The target is a bacterial YbjN domain-containing protein.

Target sequence: MNPALKAVRDYLESKGIKFEETAPNTIWFSLLVPTPETQGMPNRVVSCSIRIPQAIIQTLNFTVAVMAVELTDELFEHITSFFMRYQSTELKVGRIVVQPDGSILYHYCQFLGSGGNVDRFSVAAMITTAIIEISSIYKAKDDALRVLPKPTVSHFGLA

Starting nanobody, numbered sequentially along the chain: DVQLQESGGGSVQAGGSLTLSCTASGLIFNNYRMGWYRQAPGKERELIATITYEGDTRYKDSVQGRFIITRDNTGDNTKSTVTLQMNRLKPEDTAVYYCNTYSPLEQKNTWGQGTRVTVSS

The predicted pose of the binder on its target:
């Protein structure tokens, strides 16, 4: 096992976080992200992957599925523009990826050192920072969607 | 990996109603879009309804106004249940109904085993 993936696995185990290793060089897990703007609401569960692609220069790639929105061409352009501006000033570590299917991802990538290592503190910092930044993306999402007409809610769920 | 389990299928006379449920379990992708597809005999599987975690819905024209998709997100978010309320059923709605979710991390669809709905004249 790659030493960096071992460090990730050890961290997840130390926090009691369940994970799966069903693909090569990949760890799948879930995180709980606080949603403070809705009193009494449960934390959101976000799906995560940490992957080391096969390459000469190895990187640790951390990707989180943050949310999904219904897309029209107009909404896609608005969401993309909003998050391009948002991330340039409000995210310190990760970045937002808006996919054509309406999925919004959080992505972080770092180089691995000689021997493919990452220390345990760096893993903790990466995950903790992601939780903070993803929580802020949920808050920003309400602002991003407020300025567009939502699809009309019909009597039987017309979007 | 996510596992999907459908329930609630059965036989009903035209004009009747049925409710399908789908429970997603495993490492839950609560922020992914979930949906219902159906496959009538001899036909291709077709998408009929989707719902996001936030509750945004979309319907195929042929079921619009008759079918209602809802999503119940639990407190610890280790499970997610999606419900399809089917009203004013027609014989043309006879099919196997499949629950689905799409993983943007894997770029992969996950399917349930399906539940059969039969609508008699």
């Amino acid at each position: 096992m790659n030493p960096a993936l071992k460090a990730v696995r050890d961290y997840l185990e130390s926090k009691g976080i369940k994970f799966e290793e069903t693909a090569p060089n990949t760890i799948w897990f879930s995180l709980l992200v606080p949603t403070p703007e809705t009193q009494g609401m449960p934390n959101r569960v976000v799906s995560c992957s940490i992957r080391i692609p096969q390459a000469i220069i190895q990187t640790l790639n951390f990707t989180v599925a943050v949310m999904a929105v219904e897309l029209t061409d107009e909404l896609f352009e608005h969401i993309t523009s909003f998050f391009m501006r948002y991330q340039s000033t409000e995210l310190k570590v990760g970045r937002i990826v808006v996919q054509p299917d309406g999925s919004i991802l959080y992505h972080y990538c770092q180089f691995l050192g000689s021997g493919g290592n990452v220390d345990r503190f760096s893993v903790a910092a990466m995950i903790t920072t992601a939780i903070i930044e993803i929580s802020s993306i949920y808050k920003a999402k309400d602002d991003a969607l407020r300025v567009l007409p939502k699809p009309t809610v019909s009597h039987f769920g017309l979007a | 990996d996510v596992q999907l389990q459908e329930s609630g299928g059965g036989s009903v006379q035209a004009g009747g109603s049925l409710t399908l449920s789908c429970t997603a379990s495993g490492l839950i992708f609560n922020n992914y879009r979930m949906g219902w597809y159906r496959q009538a005999p001899g036909k291709e599987r077709e998408l009929i309804a989707t719902i996001t975690y936030e509750g945004d819905t979309r319907y195929k024209d042929s079921v619009q106004g008759r079918f209602i998709i809802t999503r119940d997100n639990t407190g610890d978010n280790t499970k997610s249940t999606v419900t399809l309320q089917m009203n004013r059923l027609k014989p043309e709605d006879t099919a196997v109904y499949y629950c689905n979710t799409y993983s943007p991390l894997e770029q992969k669809n996950t399917w349930g085993q399906g539940t059969r709905v039969t609508v008699s004249s």

All structures and effects on binding described here are computed predictions, presumably reasonable but not measured.

The first mutant changes F to Y at position 29, in the binder's CDR1 loop, where the phenylalanine makes no consistent contact with the target. In a word, the predicted result is worse. The mutant cannot be placed reliably on the target. No lost contact explains this, though the added hydroxyl may disturb the loop's own packing. The starting design remains the parent, the best design so far and the one on which each new mutant is built.

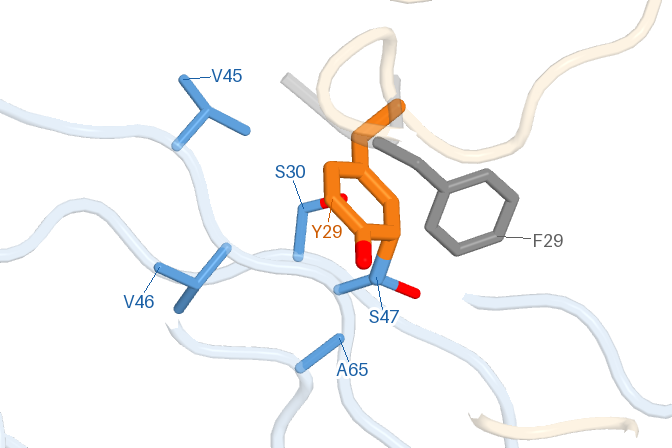
F to Y at position 29, with the old side chain in gray, the new one in orange, and target residues S30, V45, V46, S47 and A65 in blue. Dashes in these pictures mark polar contacts in a single prediction; the text follows the consensus of the predictions, so the two can differ.

In the same loop, N to F at position 31 replaces an asparagine that rests against target M67. Applied to this binder, the mutation is predicted to be neutral for binding. The binder shifts on the target, and the phenylalanine finds no steady partner, so its extra hydrophobic surface probably goes unused. The parent is kept.

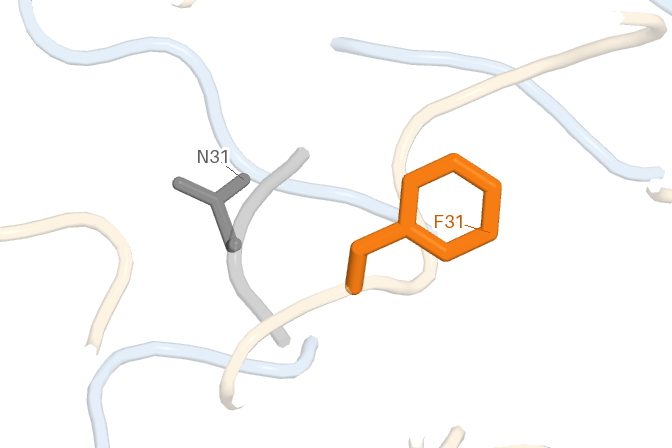
N to F at position 31, with the parent laid onto the mutant's pose and no target residue near enough to draw.

N to W at position 31 replaces the same neighbor of target M67 with a larger aromatic residue. For this binder, the mutation is expected to be binding-neutral. The tryptophan lies along target R44, V45 and V46 and forms a hydrogen bond to the backbone of V45. These contacts may only compensate for what the asparagine provides, and N31 stays.

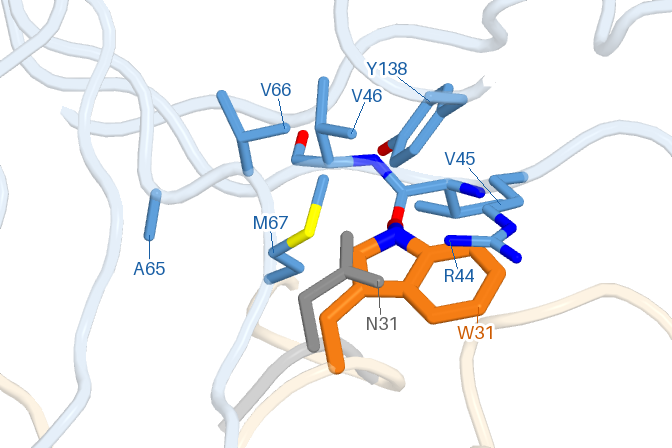
N to W at position 31, with target residues including R44, V45, V46 and M67.

In CDR3, L to I at position 105 alters a side chain that sits against target strand residues W28, S47, C48, T63 and A65. Summed up in a word, the prediction is better. Isoleucine trades the contact with target S47 for one with V64 and keeps the rest. Both side chains are hydrophobic and equal in size, but isoleucine branches closer to the backbone, a shape that probably fits these strands more closely. This mutant becomes the parent.

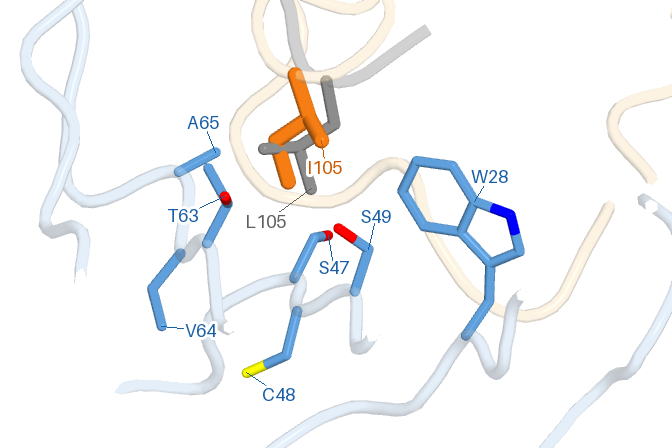
L to I at position 105, with target W28, S47 to S49 and T63 to A65.

In CDR2, E to D at position 54 shortens a side chain that lies against target R44 and forms a salt bridge with it. The mutation is predicted to be detrimental to binding. Aspartate still pairs with target R44 and also pairs with K141, but the binder shifts and its D56 loses contact with target E70. The shorter reach may satisfy the charges at the expense of the surrounding fit, so an added salt bridge need not be a gain. E54 stays.

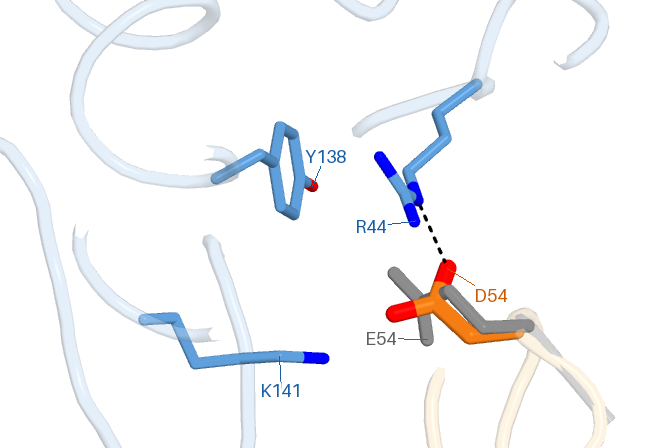
E to D at position 54, with the parent laid onto the mutant's pose beside target R44, Y138 and K141.

The next mutant combines I to T at position 28, F to L at position 29, E to R at position 54 and Y to D at position 59. In the parent, I28 contacts target W28 and S47, and E54 pairs with target R44, while F29 and Y59 only graze target S47 and F156, respectively. For this binder, the combination is expected to hinder binding severely. No dependable bound arrangement emerges. An arginine facing target R44 plausibly turns attraction into repulsion, but the loss cannot be assigned to any one mutation. None is kept.

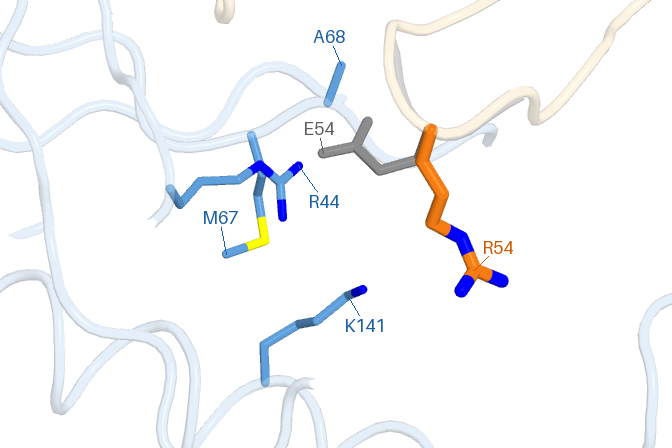
E to R at position 54, with the mutant laid onto the parent's pose near target R44, M67, A68 and K141.

R to D at position 33 reverses the charge of a CDR1 residue that forms a salt bridge with target E70 and a hydrogen bond to the backbone of target D101. Put briefly, the predicted result is far worse. The mutant has no well-defined position on the target. Aspartate can replace neither interaction, which probably accounts for the loss, and these acidic target loops may also repel it. R33 stays.

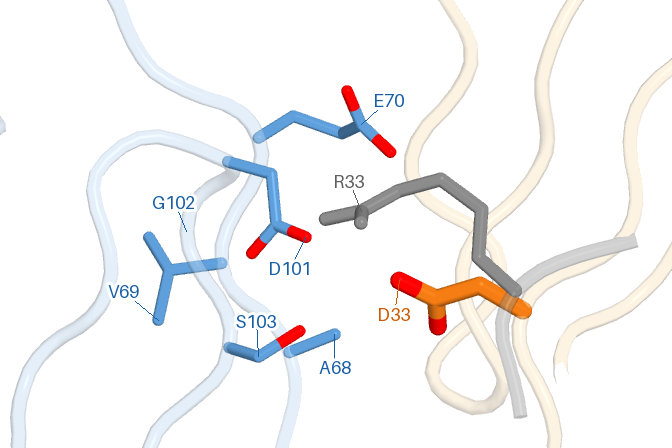
R to D at position 33, with the mutant laid onto the parent's pose near target A68 to E70 and D101 to S103.

Another mutant joins N to F at position 31, D to S at position 56, I to L at position 105 and Q to N at position 107. The parent's N31 touches target A65 and hydrogen bonds to its backbone, and D56 lies against target E70. Binder I105 contacts target W28, C48 and T63 to A65, while Q107 brushes target Q99. Applied together, the mutations are predicted to be strongly detrimental to binding. The modelled complex is too uncertain to show new contacts. Restoring leucine undoes an earlier gain and may contribute, but the individual effects cannot be separated. The parent is unchanged.

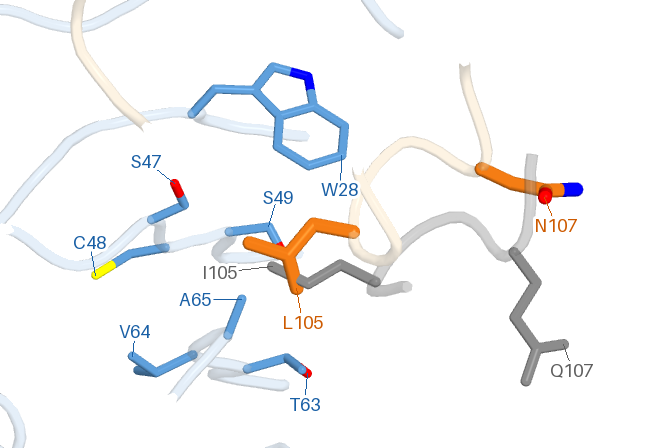
I to L at position 105 and Q to N at position 107, with target W28, S47 to S49 and T63 to A65.

E to D at position 106 shortens a CDR3 side chain that leans on target W28. For this binder, the mutation is computed to be binding-neutral. Aspartate keeps that contact, and binder P104 gains one with target A65. The extra length of glutamate appears to matter little here, and the parent retains E106.

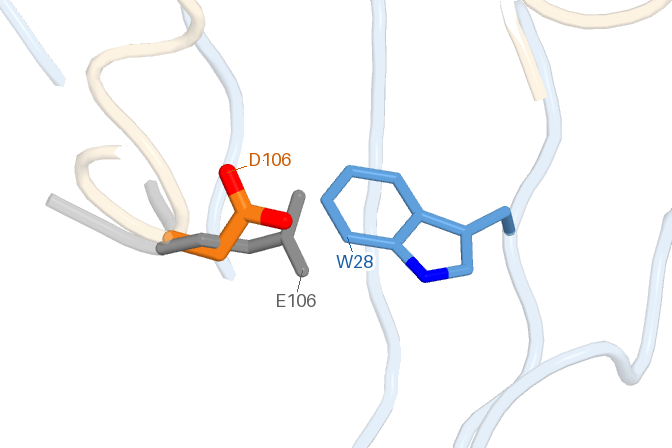
E to D at position 106, beside target W28.

The next combination is I to L at position 28, T to I at position 57, R to Y at position 58 and P to S at position 104. In the parent, I28 meets target W28 and S47, and T57 skims target E70. Binder R58 lies against that same glutamate and hydrogen bonds to the backbone of target L71, while P104 rests on target S103 and L105. In short, the prediction is far worse. No convincing complex forms in the model. Losing the arginine's hydrogen bond or the proline's rigidity could be responsible, but this mutant isolates neither. It is set aside.

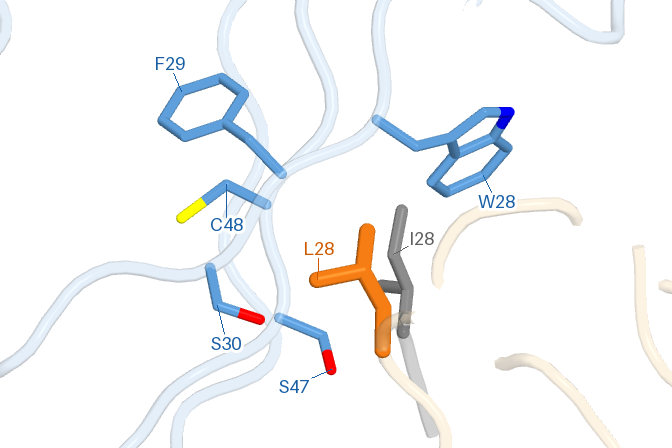
I to L at position 28, with target W28, F29, S30, S47 and C48.

R to V at position 33 puts a small hydrophobic residue in place of the arginine that links to target E70 and the backbone of D101. Applied to this binder, the mutation is predicted to be highly detrimental to binding. As with aspartate, the binder cannot be positioned with any certainty. Because valine is uncharged, repulsion cannot explain both results, and the likelier common cause is the loss of arginine's long, positive, hydrogen-bonding side chain. R33 is retained.

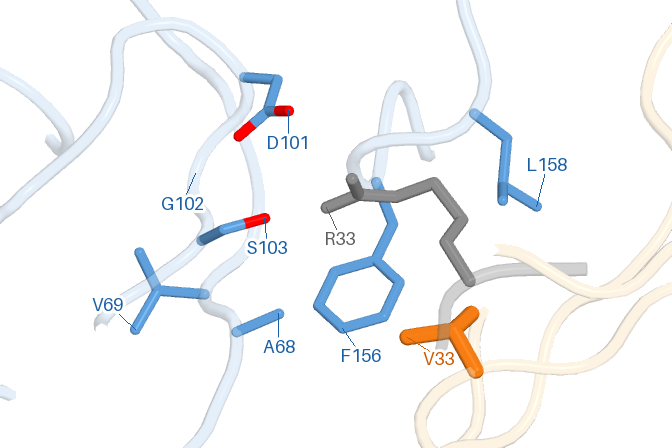
R to V at position 33, with target residues including A68, V69 and D101 to S103.

T to Q at position 52 lengthens a CDR2 residue that nestles against target A68 and E70. For this binder, the mutation is expected to hinder binding. The mutant's placement is uncertain, so its contacts cannot be read. The longer, more flexible glutamine may not fit where compact threonine meets the target loop. T52 stays.

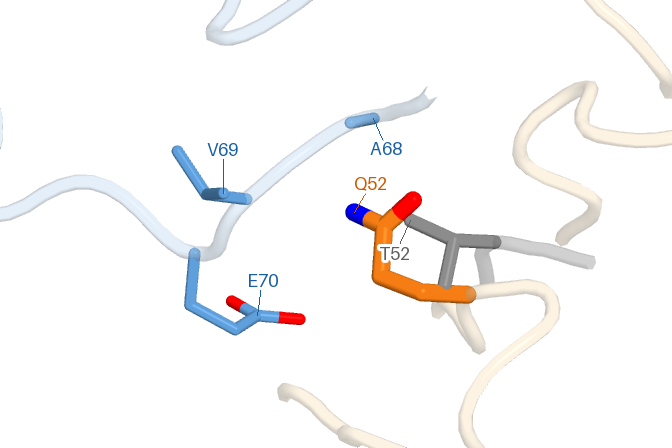
T to Q at position 52, with target A68, V69 and E70.

I to F at position 28 enlarges the CDR1 residue that contacts target W28 and S47. In a word, the predicted effect is neutral. Phenylalanine reaches target F19, E20, W28 and F29 and makes a backbone hydrogen bond to target S47, while binder Y102 gains contact with target D101. However, binder D1 loses its backbone hydrogen bond to target E20, and binder L27 parts from target F19. The gains and losses seem to cancel, and I28 stays.

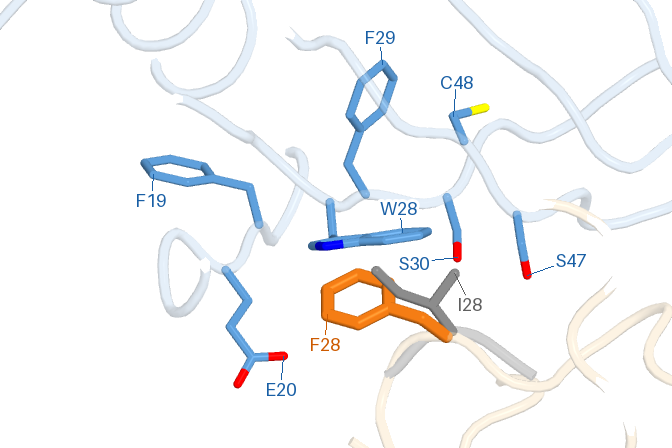
I to F at position 28, with target residues including F19, E20, W28, F29 and S47.

R to S at position 58 removes the CDR2 arginine that lies along target E70 and hydrogen bonds to the backbone of target L71. This mutation is predicted to be detrimental to binding. Serine touches target E70 and F156 but lacks the hydrogen bond. The binder also shifts, and its D1 loses the backbone hydrogen bond to target E20. Arginine's reach probably helps hold the binder in its orientation, and R58 is kept.

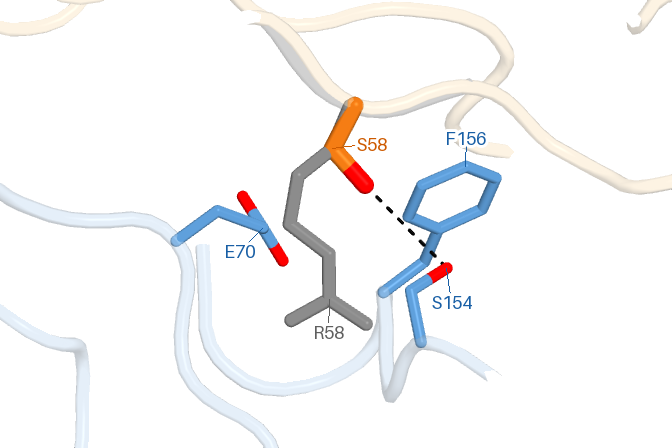
R to S at position 58, with the parent laid onto the mutant's pose near target E70, S154 and F156.

D to K at position 56 reverses the charge of a CDR2 residue that sits against target E70. For this binder, the mutation is expected to hinder binding greatly. The model yields no trustworthy complex. Simple charge pairing would favor lysine beside glutamate, so the parent's contact does not explain the result. Perhaps the aspartate supports the loop's shape or balances the binder's R33 and R58. D56 stays.

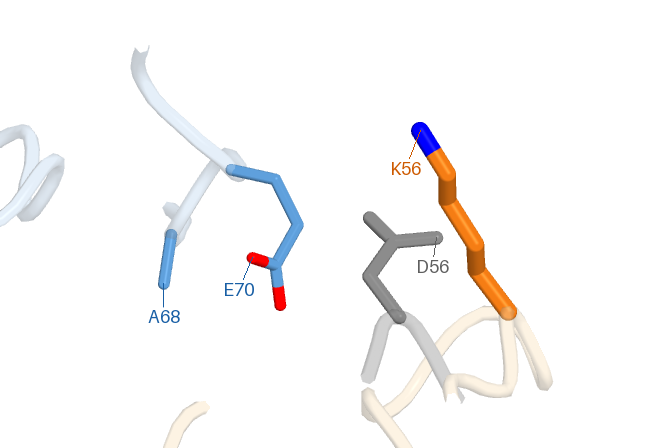
D to K at position 56, with target A68 and E70.

A further mutant combines Y to F at position 32, S to N at position 103, E to D at position 106 and Q to R at position 107. In the parent, Y32 only grazes target W28, S103 has no steady partner, E106 leans on target W28, and Q107 brushes target Q99. Summed up briefly, the prediction is far better. Binder F32 now rests against target S47, N103 and D106 both contact target W28, and R107 still only brushes target Q99. Elsewhere, binder N31 gains a hydrogen bond to the backbone of target S47 and P104 meets target A65, while D56 leaves target E70.

A closer fit of CDR1 and CDR3 to the target strands is a plausible reason. Aspartate at position 106 is neutral alone, where it also brings the new P104 contact, so the gain probably depends on at least one of the other mutations. All four are carried into the new parent.

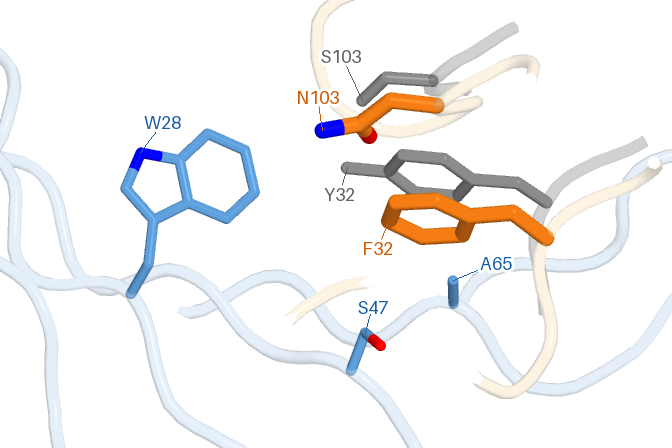
Y to F at position 32 and S to N at position 103, with target W28, S47 and A65.

N to K at position 30 replaces a CDR1 asparagine that lies against target V45. Applied to this binder, the mutation is predicted to be beneficial for binding. Lysine gives up that contact and only skims target S47, while binder T52 regains contact with target E70. The lysine's own contacts do not explain the improvement, which may reflect a small adjustment in how the loops sit. The mutation is kept.

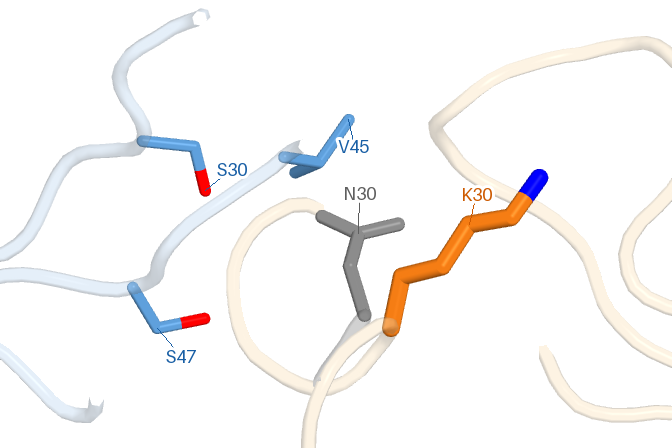
N to K at position 30, with target S30, V45 and S47.

This mutant is the best design overall, with a confidently modelled interface and far better predicted binding than the starting nanobody. It differs from the start in carrying K30, F32, N103, I105, D106 and R107.

Final sequence: DVQLQESGGGSVQAGGSLTLSCTASGLIFKNFRMGWYRQAPGKERELIATITYEGDTRYKDSVQGRFIITRDNTGDNTKSTVTLQMNRLKPEDTAVYYCNTYNPIDRKNTWGQGTRVTVSS

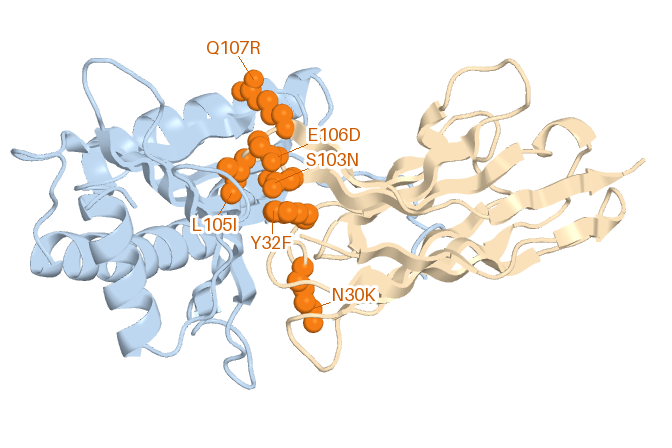
The whole final complex, with the target in pale blue, the binder in pale orange, and side chains that differ from the start as orange spheres.

On the target's strands, the predictions favor a close fit over added bulk. Binder position 105 suits a hydrophobic side chain, isoleucine more than leucine, against target W28, C48 and T63 to A65, with P104 beside it on target A65, S103 and L105. Binder I28, N103 and D106 gather around target W28, F32 covers target S47 and A65, and the small polar N31 hydrogen bonds to the strand backbones. Binder L27 extends the interface to target K18, F19 and E20. The support for F32, N103, D106 and R107 applies to them as a group, and lysine at position 30 is favored for reasons that remain unclear.

At the target's charged residues, the predictions favor partners with both opposite charge and enough reach. These are arginines at binder positions 33 and 58 for target E70, with R33 also reaching the backbone of target D101, and glutamate at position 54 for target R44. They also favor keeping the binder's compact T52, acidic D56 and F29. The changes they argue against are shortening these charged partners, reversing the charge at position 33 or 56, lengthening position 52 to glutamine, and adding a hydroxyl to the ring at position 29. Larger aromatic residues at positions 28 and 31 bring no predicted gain, even when they touch more of the target.